The starting design is an 82-residue minibinder that rests its second and third helices against a mostly helical patch of ferritin from Lachnospiraceae.

Target: MNSKVAELLVAQVNKEFYSAYLYLGISKYFQQNDLSGFASWYRAQAMEEQEHALKFYDYLLDNDQDVPLPAIEAVTAEYKTVLDAVKTADKHEHYITDEINKIYDAAVSAKDYRTQLFLNWFITEQEEEEKNSKDMISKVQLLGDKPKNLYLLDKELAARK

Starting design: GEEEKQEAMKEKIVEVAESILKKAVKKGKIPADIAKLILDLLKDFAEHNNSAEDAAELALIFFENNGLDEDDLEEFKEKVKQ

The binder's Ile34, Leu37, Ile38, Leu58, Ile61 and Phe62 gather around the target's Leu142 and Leu143. Nearby, the target presents Leu152 and the charged Lys139, Lys155 and Glu156. All structures and outcomes here come from computational prediction and assessment of the interface, not from measurement. Each round makes one substitution in the working design, the best binder so far.

## Round 1

Problem: Binder Asn65 lies against target Leu143 and hydrogen-bonds to its backbone. Predict the outcome of p.Asn65Ile on complex formation.

Solution: Complex formation is predicted to be strongly disfavoured, and the variant cannot be placed reliably. An isoleucine side chain cannot hydrogen-bond, so the lost backbone link is a likely cause.

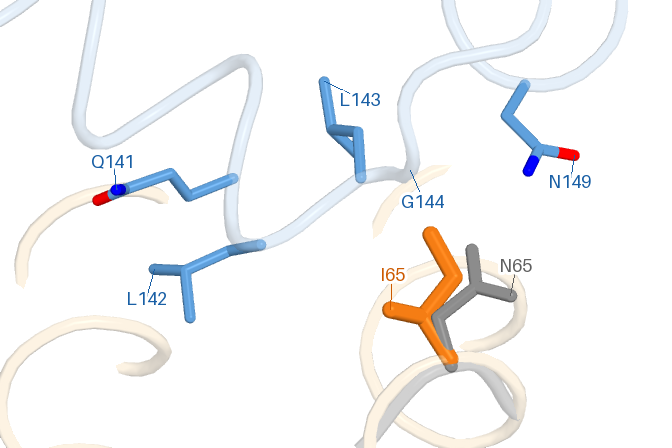
p.Asn65Ile, overlaid on the earlier pose near target Leu142, Leu143 and Gly144, with the old side chain gray, the new one orange and target residues blue. Throughout, dashed lines are the polar contacts of just the one model drawn; only those that persist from model to model count as bonds in the text.

## Round 2

Problem: Binder Asp44, in helix 2, sits near the similarly charged target Glu156. Keep or toss p.Asp44Tyr, binding-wise?

Solution: Toss; predicted binding worsens. No dependable complex emerges to show why, but tyrosine's bulk or the missing charge may cost more than any relief from repulsion.

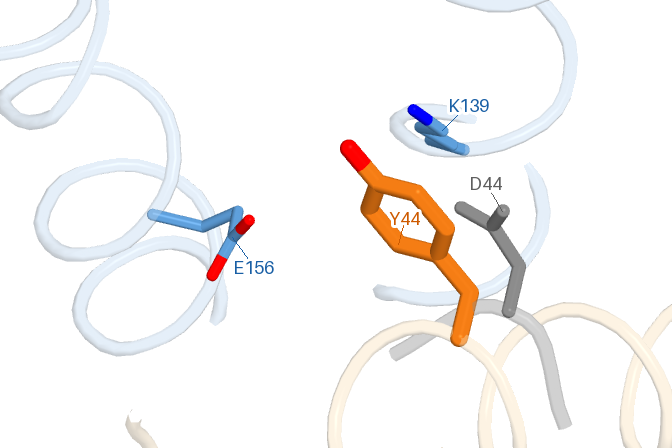
p.Asp44Tyr beside target Lys139 and Glu156.

## Round 3

Problem: Binder Asp54, in helix 3, touches target Leu152 and forms a salt bridge with Lys155. Briefly: p.Asp54Pro and binding?

Solution: It is predicted to impair binding severely, leaving the binder's position uncertain. Proline removes the charge that pairs with Lys155 and may also distort the helix.

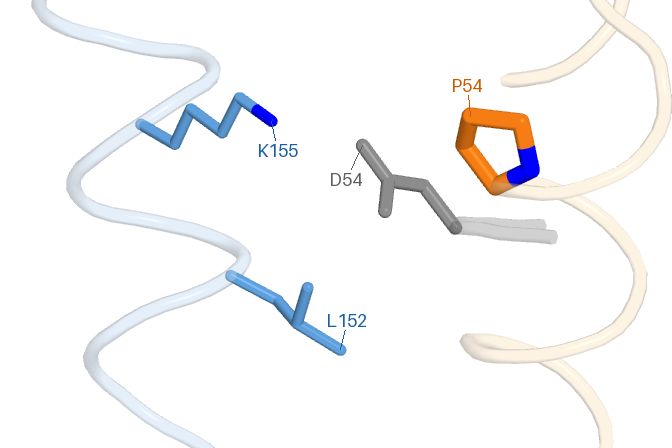
p.Asp54Pro beside target Leu152 and Lys155.

## Round 4

Problem: Binder His48, in a loop, has no consistent contact with the target. Predict the outcome of p.His48Lys on complex formation.

Solution: Complex formation is predicted to be strongly favoured, and Lys48 joins the working design. Its long, positive side chain forms a salt bridge with target Glu156, which apparently outweighs its closeness to the positive target Lys139.

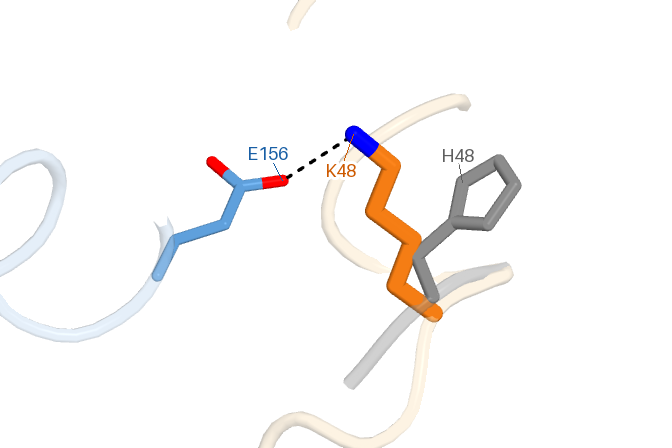
p.His48Lys with target Glu156.

## Round 5

Problem: Binder Asp54 still meets target Leu152 and pairs with Lys155. Keep or toss p.Asp54Trp?

Solution: Toss; predicted binding worsens greatly, with no trustworthy placement. Tryptophan cannot form the salt bridge, and its large ring may crowd the site.

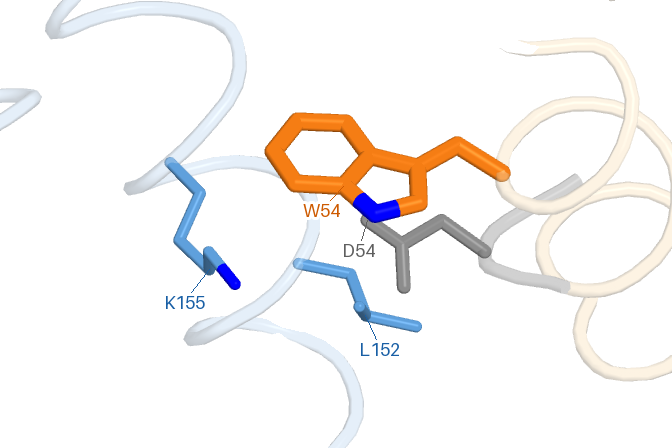
p.Asp54Trp near target Leu152 and Lys155.

## Round 6

Problem: Binder Leu41, in helix 2, rests on target Lys139. Briefly: p.Leu41Glu and binding?

Solution: Little or no predicted effect, so Leu41 stays. Glu41 also rests on Lys139, without forming a salt bridge, and binder Asp44 is no longer close to target Glu156. Glutamate's carbon stem probably supplies much the same contact as leucine.

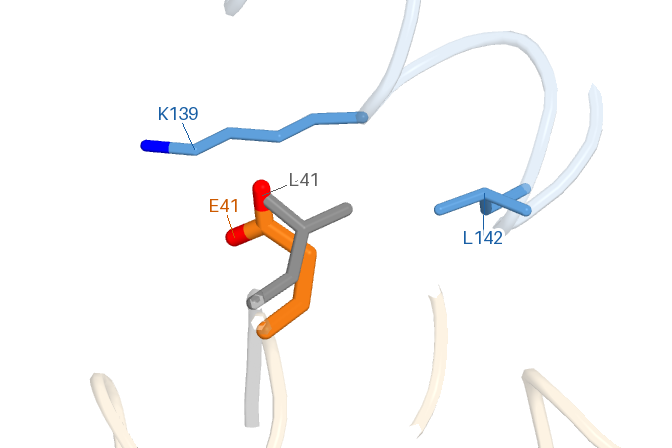
p.Leu41Glu with target Lys139 and Leu142.

## Round 7

Problem: Binder Leu58, in helix 3, nestles against target Leu143 and Leu152. Predict the outcome of p.Leu58Ala on complex formation.

Solution: Complex formation is predicted to be heavily disfavoured, and no convincing arrangement appears. Alanine is probably too short to span these leucines, leaving a gap in the hydrophobic interface.

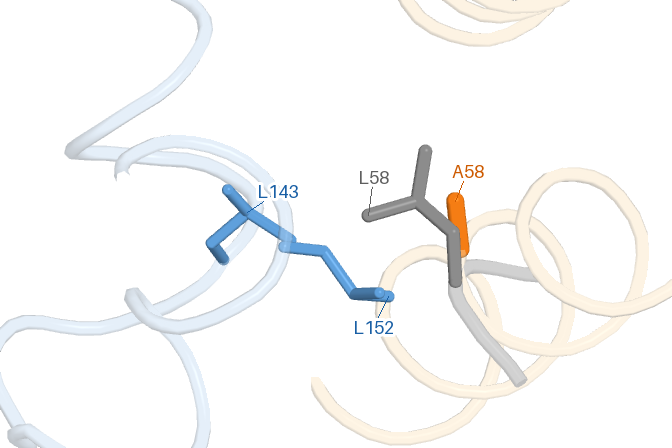
p.Leu58Ala beside target Leu143 and Leu152.

## Round 8

Problem: In the working design, Glu57 of helix 3 hydrogen-bonds to target Tyr151. Keep or toss p.Glu57Tyr?

Solution: Toss; modelled binding worsens. Tyr57 leans on target Leu152 instead, while binder Phe45 loses contact with target Glu156 and binder Leu58 with target Leu143. The ring's packing seems insufficient to repay the hydrogen bond and these other losses.

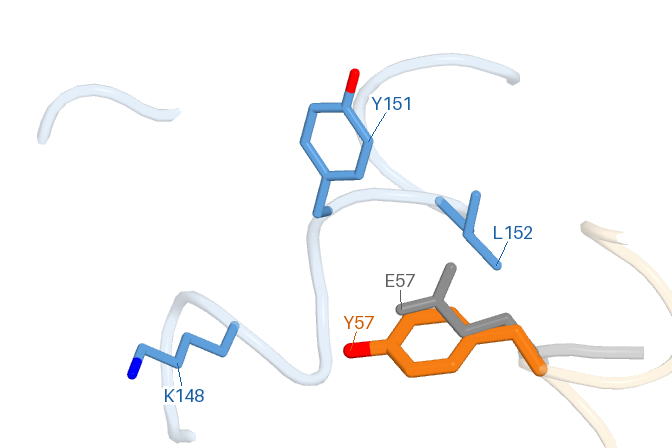
p.Glu57Tyr near target Lys148, Tyr151 and Leu152.

## Round 9

Problem: Binder Ile61, in helix 3, contacts target Leu143 and Asn149. Briefly: p.Ile61Thr and binding?

Solution: It sharply impairs predicted binding, and the model settles on no reliable complex. Threonine keeps the branched shape but is smaller and more polar, probably a poor match for Leu143.

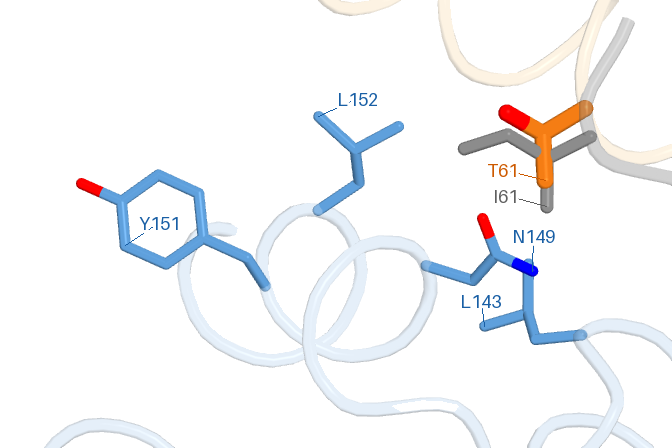
p.Ile61Thr among target Leu143, Asn149, Tyr151 and Leu152.

## Round 10

Problem: Binder Asn66, in a loop, hydrogen-bonds to the backbone of target Leu142. Predict the outcome of p.Asn66Phe on complex formation.

Solution: Complex formation is predicted to be strongly disfavoured. Phe66 touches Leu142 without the hydrogen bond, binder Leu37 parts from Leu142, and binder Leu58 and Ile61 part from target Leu143. Trading a polar anchor for a bulky ring appears to unseat the neighbouring hydrophobic contacts.

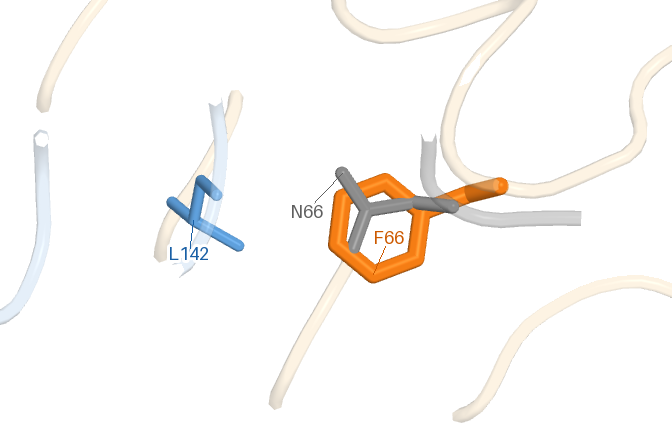
p.Asn66Phe with target Leu142.

## Round 11

Problem: Binder Lys48 lies near target Lys139 and forms a salt bridge with Glu156. Keep or toss p.Lys48Glu?

Solution: Toss; binding is expected to worsen. Glu48 only grazes Glu156, and binder Asp44 is no longer near that residue. Reversing the charge removes the salt bridge, which likely explains the decline.

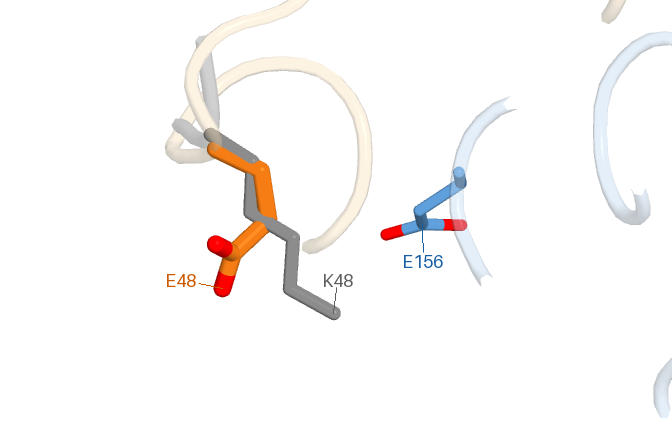
p.Lys48Glu beside target Glu156.

## Round 12

Problem: Binder Ile61 sits against target Leu143 and Asn149. Briefly: p.Ile61Ser and binding?

Solution: It greatly impairs computed binding, and the docking is uncertain. Serine, like threonine, offers a hydroxyl and less nonpolar surface, suggesting that this position needs hydrophobic bulk.

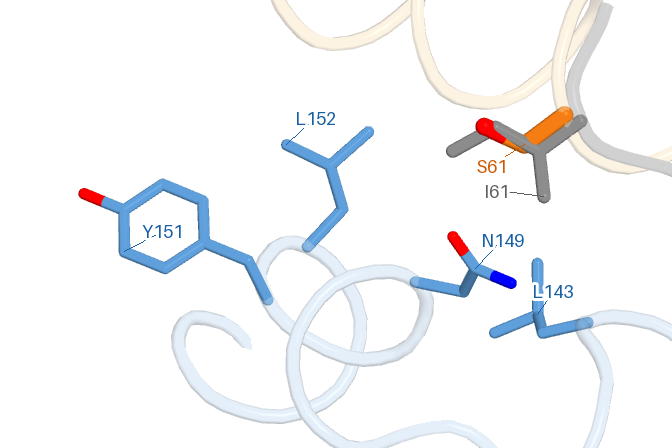
p.Ile61Ser among target Leu143, Asn149, Tyr151 and Leu152.

## Round 13

Problem: Binder Asp54 contacts target Leu152 and pairs its charge with Lys155. Predict the outcome of p.Asp54Val on complex formation.

Solution: Complex formation is predicted to be strongly disfavoured, with no credible placement. Proline, tryptophan and valine differ widely in shape yet fare alike, pointing to the lost salt bridge as a shared cause.

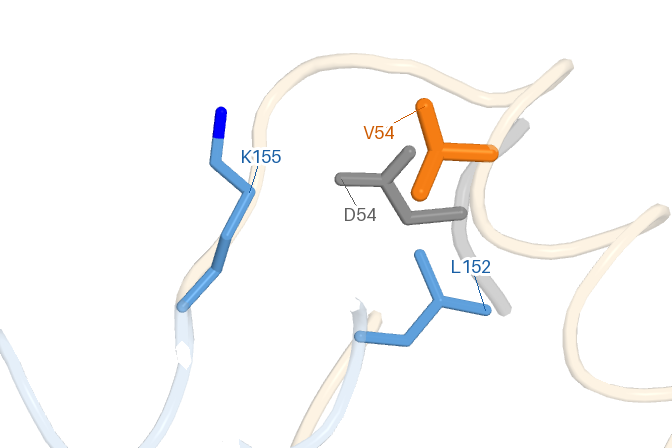
p.Asp54Val with target Leu152 and Lys155.

## Round 14

Problem: Binder Glu57 makes its hydrogen bond to target Tyr151. Keep or toss p.Glu57Leu?

Solution: Toss; predicted binding worsens. Leu57 merely brushes target Leu152, so it seems to give up the polar contact for very little packing.

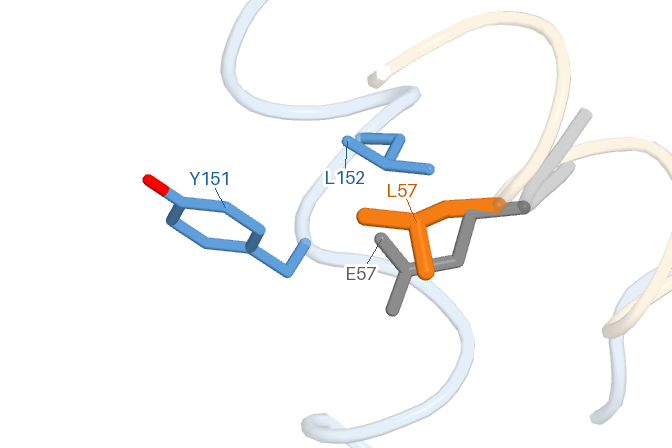
p.Glu57Leu near target Tyr151 and Leu152.

## Round 15

Problem: Binder Leu41 lies against target Lys139. Briefly: p.Leu41Phe and binding?

Solution: It improves predicted binding, and Phe41 joins Lys48 in the working design. The ring spreads across target Asp135, Ser138, Lys139 and Leu142. Binder Ile34 regains contact with Leu142, and binder Lys48 is no longer close to Lys139. Broader coverage of the target helix probably supplies what leucine and glutamate do not.

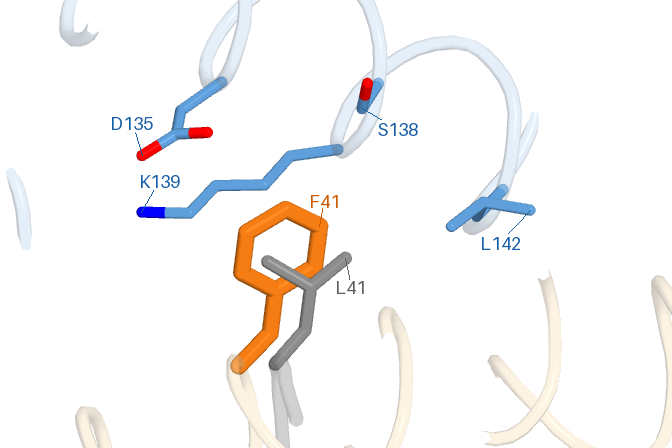
p.Leu41Phe with target Asp135, Ser138, Lys139 and Leu142.

## Round 16

Problem: Binder Asp44 remains near the negative target Glu156. Predict the outcome of p.Asp44Glu on complex formation.

Solution: Complex formation is predicted to be favoured, and Glu44 is carried forward. It forms a salt bridge with target Lys139, despite lying near target Asp135 and Glu156. The extra methylene likely lets the charge reach the lysine, a pairing that tyrosine cannot offer.

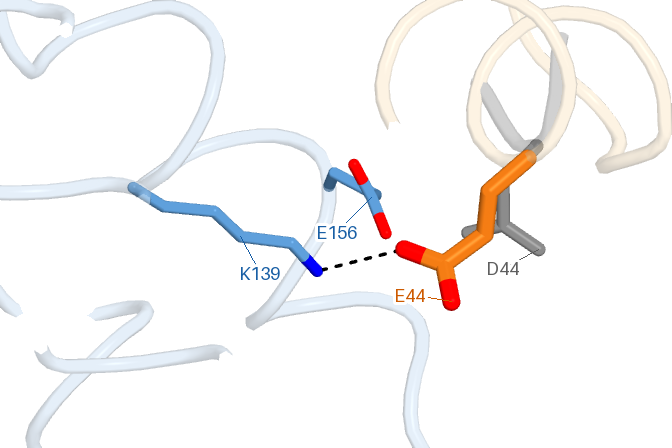
p.Asp44Glu beside target Lys139 and Glu156.

## Round 17

Problem: Binder Glu57 now touches target Leu152 as well as hydrogen-bonding to Tyr151. Keep or toss p.Glu57Phe?

Solution: Toss; modelled binding worsens. Phe57 makes only glancing contact with Tyr151 and Leu152. Tyrosine, leucine and phenylalanine all fall short, suggesting that glutamate's hydrogen bond matters more here than added nonpolar surface.

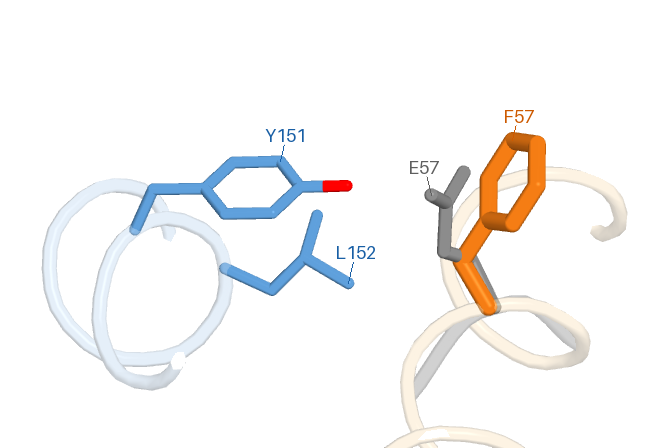
p.Glu57Phe near target Tyr151 and Leu152.

## The best design and what it teaches

The best design overall is p.Leu41Phe/p.Asp44Glu/p.His48Lys. It is predicted to bind far better than the starting design, and its interface is modelled with confidence.

Final design: GEEEKQEAMKEKIVEVAESILKKAVKKGKIPADIAKLILDFLKEFAEKNNSAEDAAELALIFFENNGLDEDDLEEFKEKVKQ

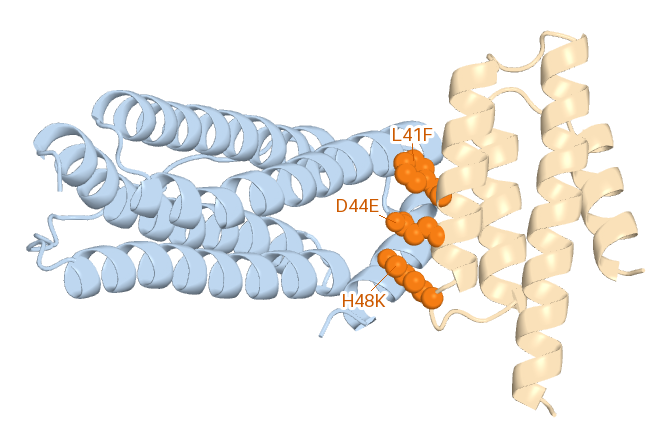
The whole final complex, with the target pale blue, the binder pale orange and the side chains from p.Leu41Phe/p.Asp44Glu/p.His48Lys as orange spheres.

The predictions favour a binder that covers the target's Leu142, Leu143 and Leu152 with substantial hydrophobic side chains. Binder Leu58 and Ile61 appear central, and an aromatic ring at position 41 extends the coverage along the target helix. Binder Ile34, Leu37 and Phe62 also line this patch, although no substitution tests them.

Around that centre, the predictions favour matched polar partners: binder Glu44 with target Lys139, binder Lys48 with target Glu156, binder Asp54 with target Lys155, and binder Glu57 with target Tyr151. Asparagine suits binder positions 65 and 66, both of which hydrogen-bond to the backbone of target Leu142 in the final model.

On this computed evidence, avoid small or polar side chains at binder positions 58 and 61, a negative charge at 48, and hydrophobic or aromatic replacements for the polar residues at 44, 54, 57, 65 and 66.